# Designing a nanobody against a tautomerase family protein

Target, a tautomerase enzyme family protein: MPLVRIDLNEGRSVEDLQRLSRGIHDAILAEYGIPERDYFHILTEHPRGQIVAQDAGLGFERAGGVVLIQIFTQGGRTQEAKQRLFAAVADELSAAGVAGEDVFIGYVENGAGDWSFGFGRAQYITGELAVPKK

Starting nanobody binder, numbered sequentially along its chain: QVQLAESGGGLVQAGGSLRLSCAASGRTSFRYAAGWFRQAPGKERDFVAGISRRGVNTYYADSVKGRFTITRDNYKNTLYLQMDSLKPEDTAVYYCKGSEGKEAGYVRESVWGQGTLVTVSS

This is the structural model for those sequences.
Amino acid sequence: MPLVRIDLNEGRSVEDLQRLSRGIHDAILAEYGIPERDYFHILTEHPRGQIVAQDAGLGFERAGGVVLIQIFTQGGRTQEAKQRLFAAVADELSAAGVAGEDVFIGYVENGAGDWSFGFGRAQYITGELAVPKK
Amino acid sequence: QVQLAESGGGLVQAGGSLRLSCAASGRTSFRYAAGWFRQAPGKERDFVAGISRRGVNTYYADSVKGRFTITRDNYKNTLYLQMDSLKPEDTAVYYCKGSEGKEAGYVRESVWGQGTLVTVSS
């Protein structure tokens, strides 16, 4: 289960936003092997001037093209798998013209018991859903 | 050292068409996301079109939507840009971009061609 938040500046069509979301999901599918419909994204456009994204020491300036991505998912992935995921997401977004320096990813782990997919039940605990192995 | 080579540029009248090709050689391939960028004199390099690793998602700059089409032939290891209804504003050096996976997928680096000039006269 990943829940994904995507924050970026206004200016894209709905179709382009949907393609960006699909590209990120395709990267997660390829690297993590989750079910195809395990797809929960929130895209939020912001007025220009409201996203502040600078540089923690890599030596470049951001000009407002940043795409901030927060991936919430249960733990259990190796550091290597996360690194492959970060590369795959940046690669998919490069097809949309997002420069690599503008792909910002935060990864937040919780537990399998921290998800309710609906009905007020924890489906990974009840066994109604299987936790993805990759 | 040259891993991507663009061709198909030239002089064309407004309203005309050109097809750009970008051939990968050596160990370079278009197995990852790929794209076309352009740089007009005195301007930064701008995104034109892109195609995802799986080839399902294509993206276009607003200025070229409906006029340009990106395709990829993985068998020939070649990226294409069909440019129709060309305008003087499309005049630029066009660059192809590929990506390479390194370190067992931990690093994906951009690979750039040397560029091909497209001039659109009014």
């Amino acid at each position: 289960m990943p829940l994904v938040r995507i924050d970026l500046n206004e200016g894209r069509s709905v179709e382009d936003l949907q393609r960006l979301s699909r590209g990120i999901h395709d990267a997660i599918l390829a690297e993590y092997g989750i079910p195809e419909r395990d797809y929960f994204h929130i895209l939020t456009e912001h007025p220009r001037g409201q996203i502040v994204a600078q540089d923690a020491g890599l030596g470049f300036e951001r000009a407002g093209g940043v795409v901030l991505i927060q991936i919430f998912t249960q733990g259990g992935r190796t550091q290597e798998a996360k690194q492959r995921l970060f590369a795959a997401v940046a690669d998919e977004l490069s097809a949309a013209g997002v420069a690599g320096e503008d792909v910002f990813i935060g990864y937040v782990e919780n537990g399998a018991g921290d998800w309710s997919f609906g009905f007020g039940r924890a489906q990974y605990i009840t066994g109604e859903l299987a936790v993805p192995k990759k | 050292q040259v891993q991507l080579a663009e061709s198909g540029g030239g002089l064309v009248q407004a309203g005309g068409s050109l097809r750009l090709s970008c051939a990968a050689s050596g160990r370079t391939s278009f197995r990852y996301a790929a794209g076309w960028f352009r740089q007009a004199p005195g301007k930064e390099r701008d995104f034109v079109a892109g195609i995802s690793r799986r080839g399902v998602n294509t993206y276009y700059a607003d200025s070229v939507k409906g006029r340009f089409t990106i395709t990829r032939d993985n068998y020939k290891n070649t990226l294409y840009l069909q440019m129709d209804s060309l305008k003087p504003e499309d005049t630029a050096v066009y660059y192809c971009k590929g990506s390479e996976g390194k370190e067992a997928g931990y690093v994906r680096e951009s690979v750039w061609g040397q560029g091909t000039l497209v001039t659109v006269s009014s």

All structures and outcomes here are computer predictions about the interface, not measurements.

## The loops around target Asp91

What does G55S/V107G do to the starting binder?

Prediction: The modelled interface improves, and both mutations are kept. Neither original residue holds a steady contact, and of the replacements only Gly107 grazes the target, at Ala87. Binder Arg54 even loses its salt bridge to target Asp26, so the contacts do not explain the gain.

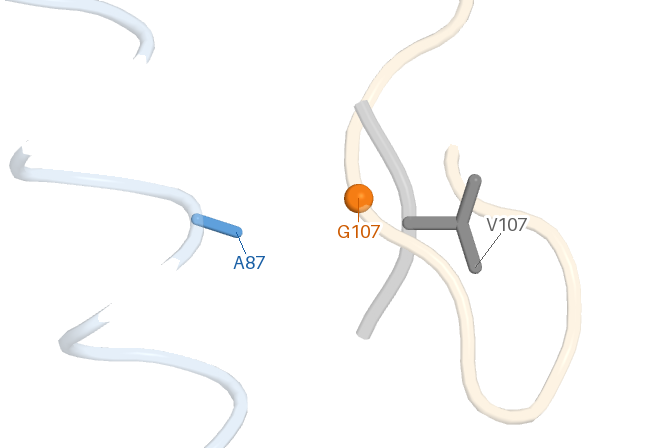
V107G near target Ala87, with old side chains gray, new ones orange and target residues blue. Each close-up shows one of several predicted models, with close polar atoms joined by dashes; some don't hold up in repeat predictions, and the text doesn't count them.

How does T28S/R108Y compare with the best design so far?

Prediction: It underperforms in silico and is dropped. Binder position 28 stays out of contact. In CDR3, Tyr108 replaces a now unengaged arginine, lying against target Ala90 and Asp91 and hydrogen-bonding to the Ala90 backbone. Added contacts evidently do not guarantee a better design.

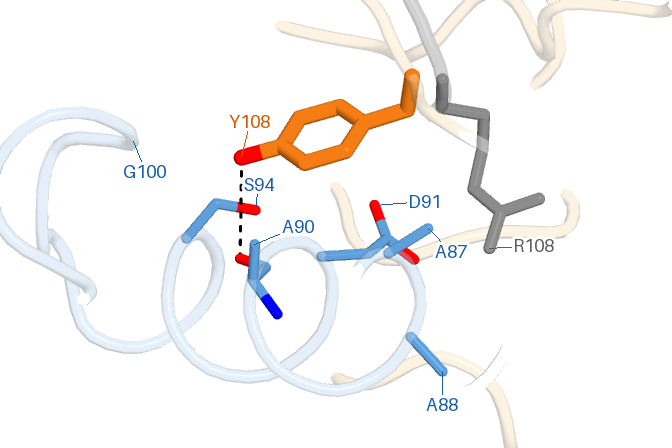
R108Y near target Ala90 and Asp91.

What happens with A34M/R53G/K102S?

Prediction: The modelled interaction gets stronger, and all three carry forward. Binder positions 34 and 102 make no steady contact before or after. In CDR2, Arg53 only skims target Glu31, Asp91 and Glu92. With glycine there, binder Ser52 hydrogen-bonds to Glu92 and Arg54 forms a salt bridge with Glu31. Removing a long side chain may let its neighbours settle against this acidic patch.

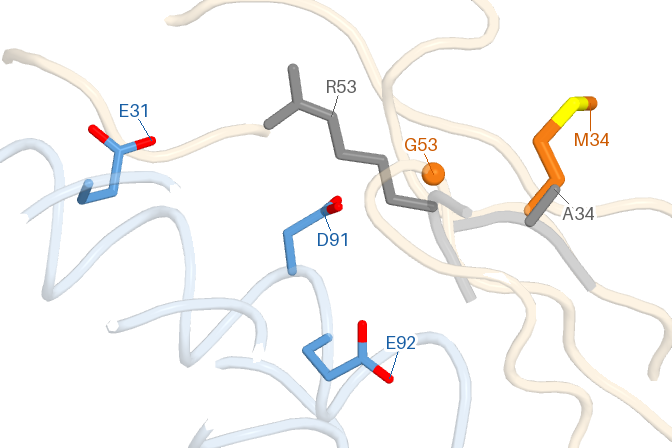
R53G/A34M with target Glu31, Asp91 and Glu92.

Where does A33K/G50S/Y59I/Y106R lead?

Prediction: It is expected to hurt badly, leaving no reliable binding arrangement. Binder Ala33 and Gly50 sit by target Ala95, perhaps with little room to grow. Binder Tyr59 rests against target Arg19, Leu20, Ala95 and Ala96 and hydrogen-bonds to Glu92, while Tyr106 covers target Gln83 and Arg84. Any of these mutations could be responsible.

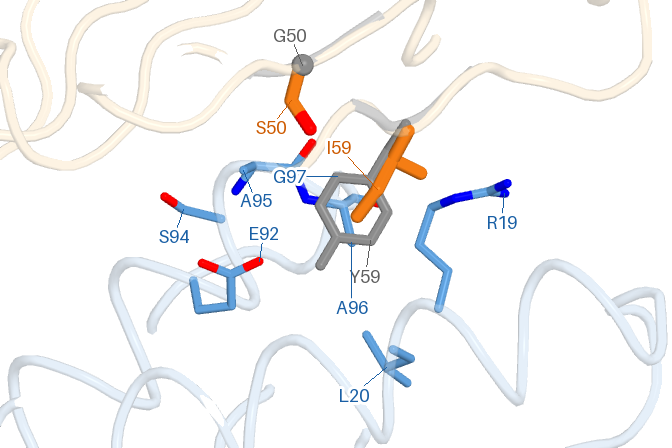
Y59I/G50S laid onto the earlier pose, near target Arg19, Glu92 and Ala95.

And G101E/A104S/R108Y/E109S, all in CDR3?

Prediction: This mutant is predicted to bind more tightly and becomes the best design so far. Only position 108 touches the target: arginine brushes Asp91, whereas tyrosine lies against Ala90, plausibly a good nonpolar partner for a ring. Binder Gly53 also gains a backbone hydrogen bond to target Asp91. R108Y has now appeared with opposite outcomes, so its company seems to matter.

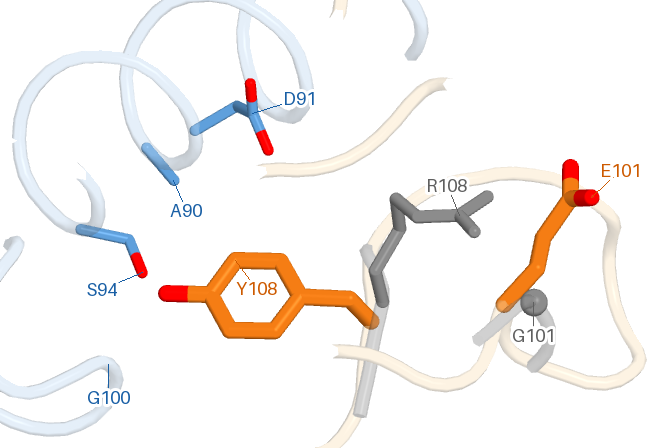
R108Y/G101E with target Ala90, Asp91 and Ser94.

## CDR2 and the CDR3 flank

What follows from R31F/S52R/N57L/G107L?

Prediction: The modelled interface deteriorates sharply, with no dependable placement of the binder. Binder Arg31 and Gly107 have only glancing contacts to lose, but Ser52 hydrogen-bonds to target Glu92, and Asn57 to both Asp26 and Glu92. Leucine cannot replace those side-chain bonds, and arginine may be too long for position 52 despite its complementary charge.

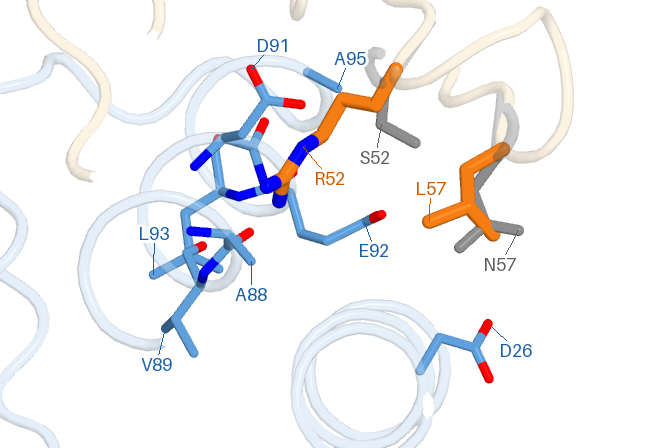
N57L/S52R laid onto the earlier pose, near target Asp26 and Glu92.

How does S52Y/R54N/G107Y/Y108N fare?

Prediction: It underperforms severely in silico, and its position on the target is uncertain. The binder gives up the charge that pairs Arg54 with target Glu31 and the Tyr108 ring beside target Ala90. New rings at the small positions 52 and 107 may also cause crowding.

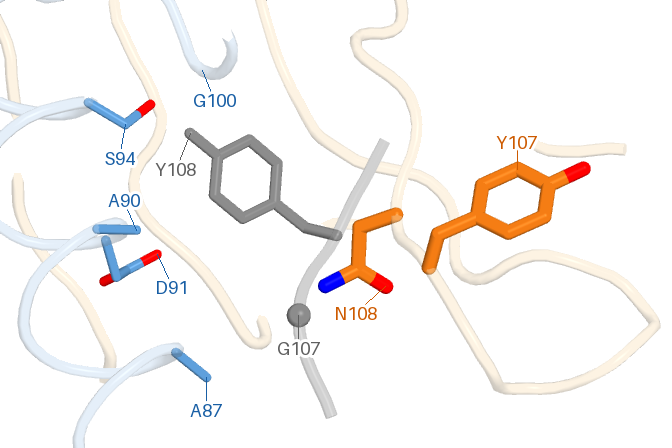
Y108N/G107Y laid onto the earlier pose, near target Ala87 and Ala90.

What is the effect of G105L/Y108R?

Prediction: The modelled interaction gets weaker. Binder Leu105 reaches target Ser94, where glycine had no steady contact, but Arg108 fails to replace the tyrosine's contact with Ala90. The binder shifts, separating its Tyr32 from target Asp91 and its Tyr106 from Glu80. The new contact apparently does not repay these losses.

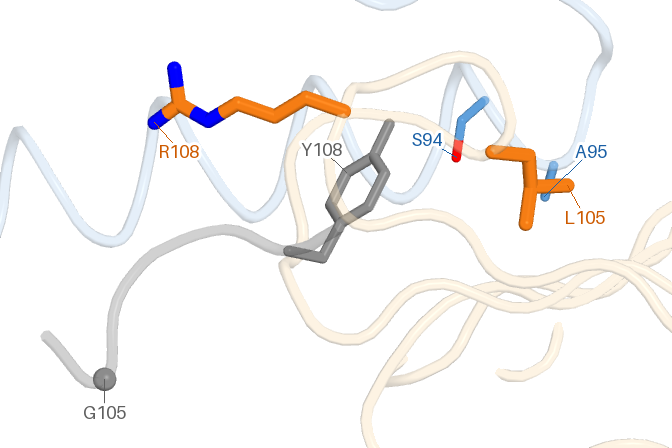
Y108R/G105L near target Ser94 and Ala95, with the old binder laid onto the new pose.

What about R54F/S55H/T58W, within CDR2?

Prediction: Weaker binding is expected. Binder Phe54 nestles against target Ala87, Ala88 and Asp91 but forfeits the Glu31 salt bridge. His55 hydrogen-bonds to target Glu31 where serine bonded to Glu92, and Trp58 loses threonine's backbone hydrogen bond to target Arg19. The original polar network seems to suit this surface better than the added rings.

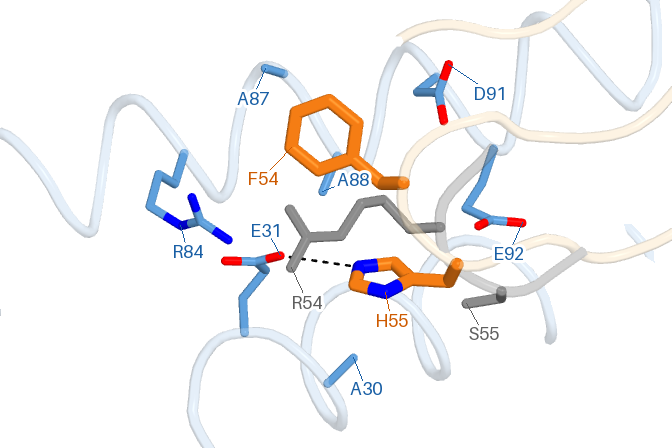
R54F/S55H near target Glu31, Ala88, Asp91 and Glu92.

## The binder's tyrosines and their neighbours

Where does S52I/Y59H/Y106S/Y108T leave the binder?

Prediction: The modelled interface deteriorates greatly, and no trustworthy pose emerges. Binder Tyr59, Tyr106 and Tyr108 all shrink, probably leaving the target's helices less well covered. Ile52 also lacks the hydroxyl that serine offers target Glu92.

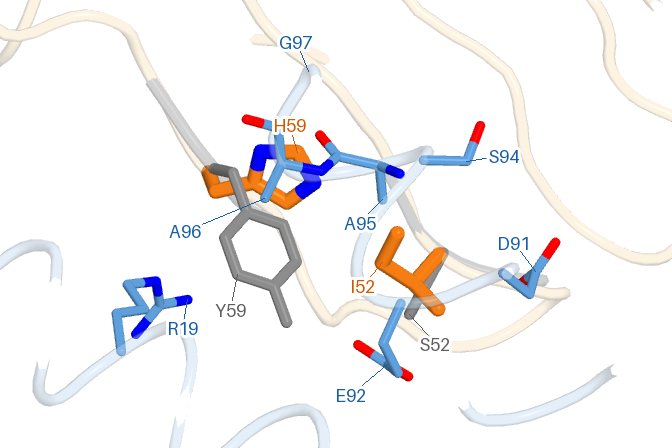
Y59H/S52I laid onto the earlier pose, near target Arg19, Glu92 and Ala95.

What comes of R31Y/G50F/T58I/Y59S?

Prediction: It is expected to hurt a great deal, and the binder cannot be placed with confidence. Serine is probably too short to span target Arg19, Ala95 and Ala96 as binder Tyr59 does. A ring at binder position 50, where glycine already grazes Ala95, may add a clash.

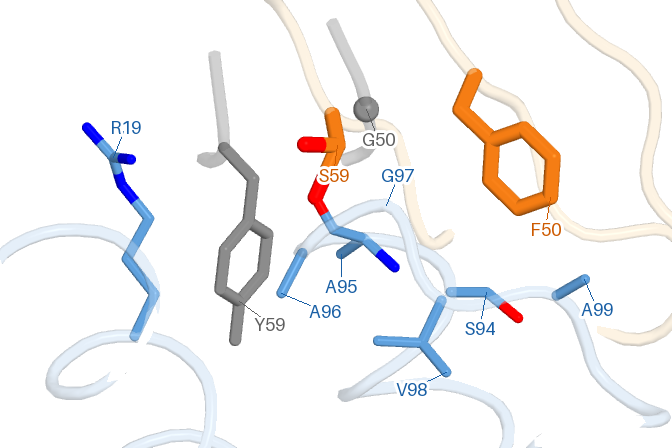
Y59S/G50F near target Arg19, Ala95 and Ala96.

How does the interface respond to A33I/G53H/Y106R/G107I?

Prediction: The modelled interaction gets much weaker, and the binder shifts. Its Ile33 loses alanine's backbone hydrogen bond to target Asp91 and snug fit against Ser94 and Ala95. Arg106 abandons the tyrosine's contacts with target Glu80, Gln83 and Arg84. His53 keeps its backbone bond to Asp91, while Ile107 makes only light contacts. Added bulk may be displacing the loops.

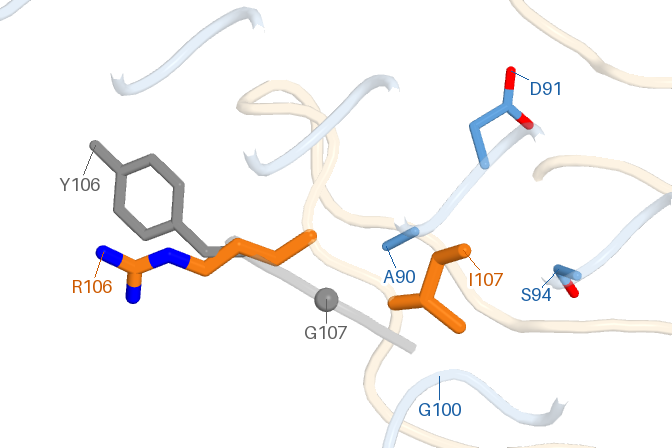
Y106R/G107I near target Ala90, Asp91 and Ser94, with the old binder laid onto the new pose.

What does Y59M/Y106R/Y108S bring?

Prediction: This mutant is predicted to bind far more weakly. Binder Met59 still touches target Arg19 and Ala96 and reaches Asp16, but loses Ala95 and the Glu92 hydrogen bond. Arg106 finds no steady partner, and Ser108 merely skims target Asp91. A new salt bridge from binder Arg54 to Asp91 apparently cannot make up for the missing rings.

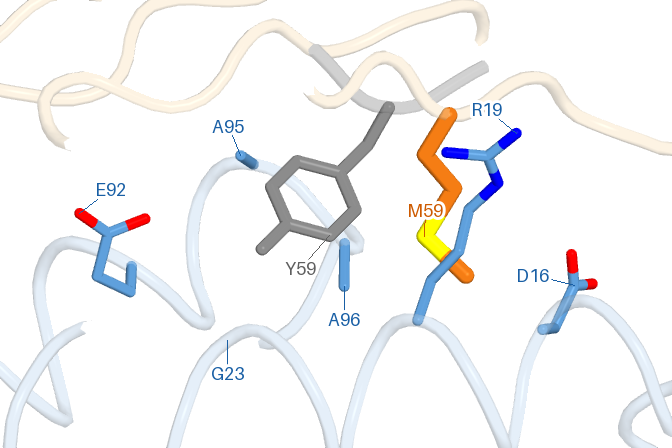
Y59M near target Asp16, Arg19, Glu92 and Ala96.

And S52Y/R54K/S55R/Y106K?

Prediction: It underperforms heavily in silico, without a reliable pose. Positive charge might seem suited to target Glu31 and Glu92, but binder Ser52 and Ser55 already hydrogen-bond to Glu92, and larger residues may not fit. Lys106 also removes the ring that lies against target Arg84.

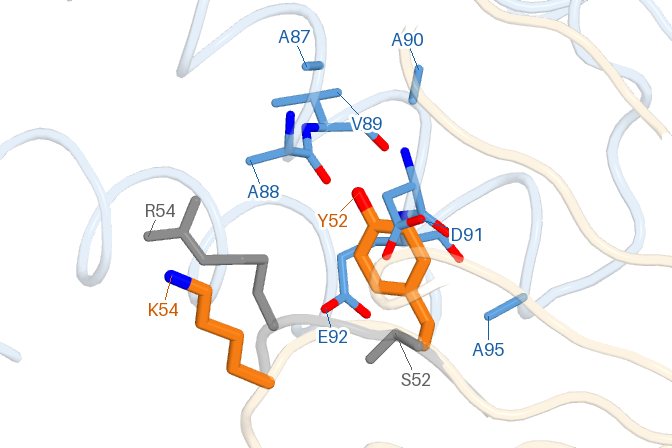
S52Y/R54K laid onto the earlier pose, near target Ala88, Asp91 and Glu92.

What happens with Y32H/N57D/Y59D?

Prediction: Much weaker binding is expected, and the arrangement of the complex becomes uncertain. Binder Asn57 and Tyr59 both hydrogen-bond to target Glu92, and Asn57 also to Asp26, so aspartates here would probably be repelled. His32 meanwhile replaces a ring resting on target Asp91.

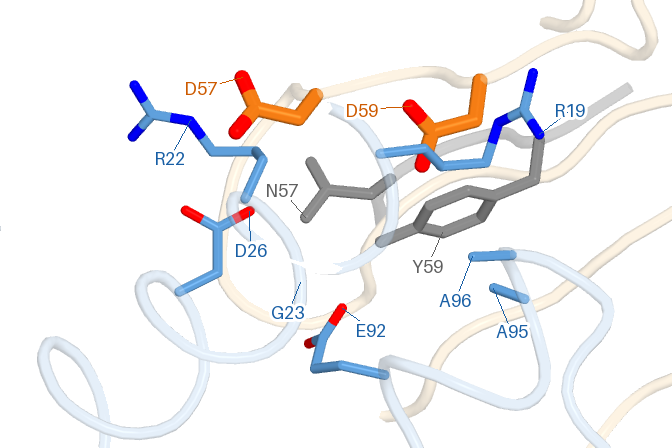
Y59D/N57D near target Arg19, Asp26 and Glu92.

How does Y32G/Y108L compare?

Prediction: The modelled interface deteriorates. Binder Gly32 only grazes target Asp91, and Leu108 trades contact with Ala90 for faint touches of Ala87 and Asp91. Binder Tyr106 also loses target Glu80. The broad rings seem to cover this helix better than their replacements.

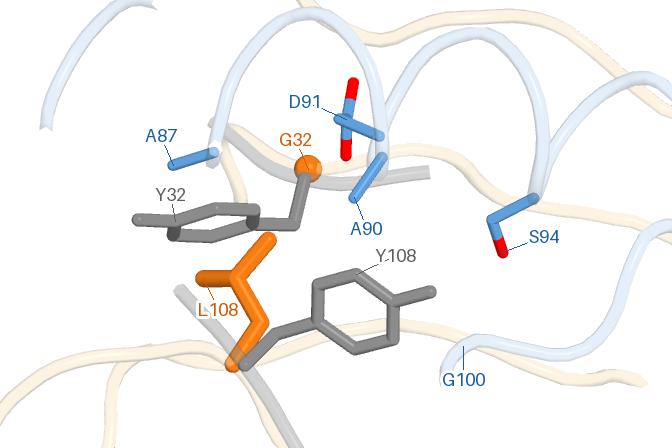
Y108L/Y32G near target Ala87, Ala90 and Asp91.

## What this target wants

The best design overall combines G55S/V107G, A34M/R53G/K102S and G101E/A104S/R108Y/E109S. It far outperforms the start in silico, with a confidently predicted interface.

Its sequence: QVQLAESGGGLVQAGGSLRLSCAASGRTSFRYAMGWFRQAPGKERDFVAGISGRSVNTYYADSVKGRFTITRDNYKNTLYLQMDSLKPEDTAVYYCKGSEESESGYGYSSVWGQGTLVTVSS

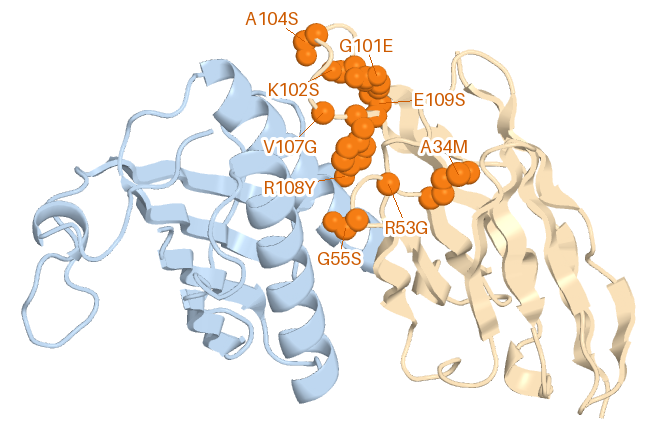
The final complex, with target pale blue, binder pale orange and side chains that differ from the start as orange spheres.

No mutation is tested alone, so the preferences at each position are inferences. The predictions favor small binder residues close to the target helix bearing Asp91 and Glu92: Ala33 and Gly53 bond to Asp91 through their backbones, and Gly50 and Gly107 lie close by. They favor hydrogen-bond donors at binder Ser52, Ser55 and Asn57 for target Glu92 and Asp26, and a positive Arg54 for target Glu31. In the unchanged framework, Phe47 covers target Ala95 to Gly97, and Lys65 pairs with target Glu15 and Asp16.

They also favor binder tyrosines: Tyr59 across target Arg19, Ala95 and Ala96, with a hydrogen bond to Glu92; Tyr106 over Glu80, Gln83 and Arg84; Tyr32 on Asp91; and, in this background, Tyr108 on Ala90. The predictions argue against losing these rings, enlarging binder positions 33, 50, 52 or 107, and placing acidic side chains opposite target Asp26 and Glu92.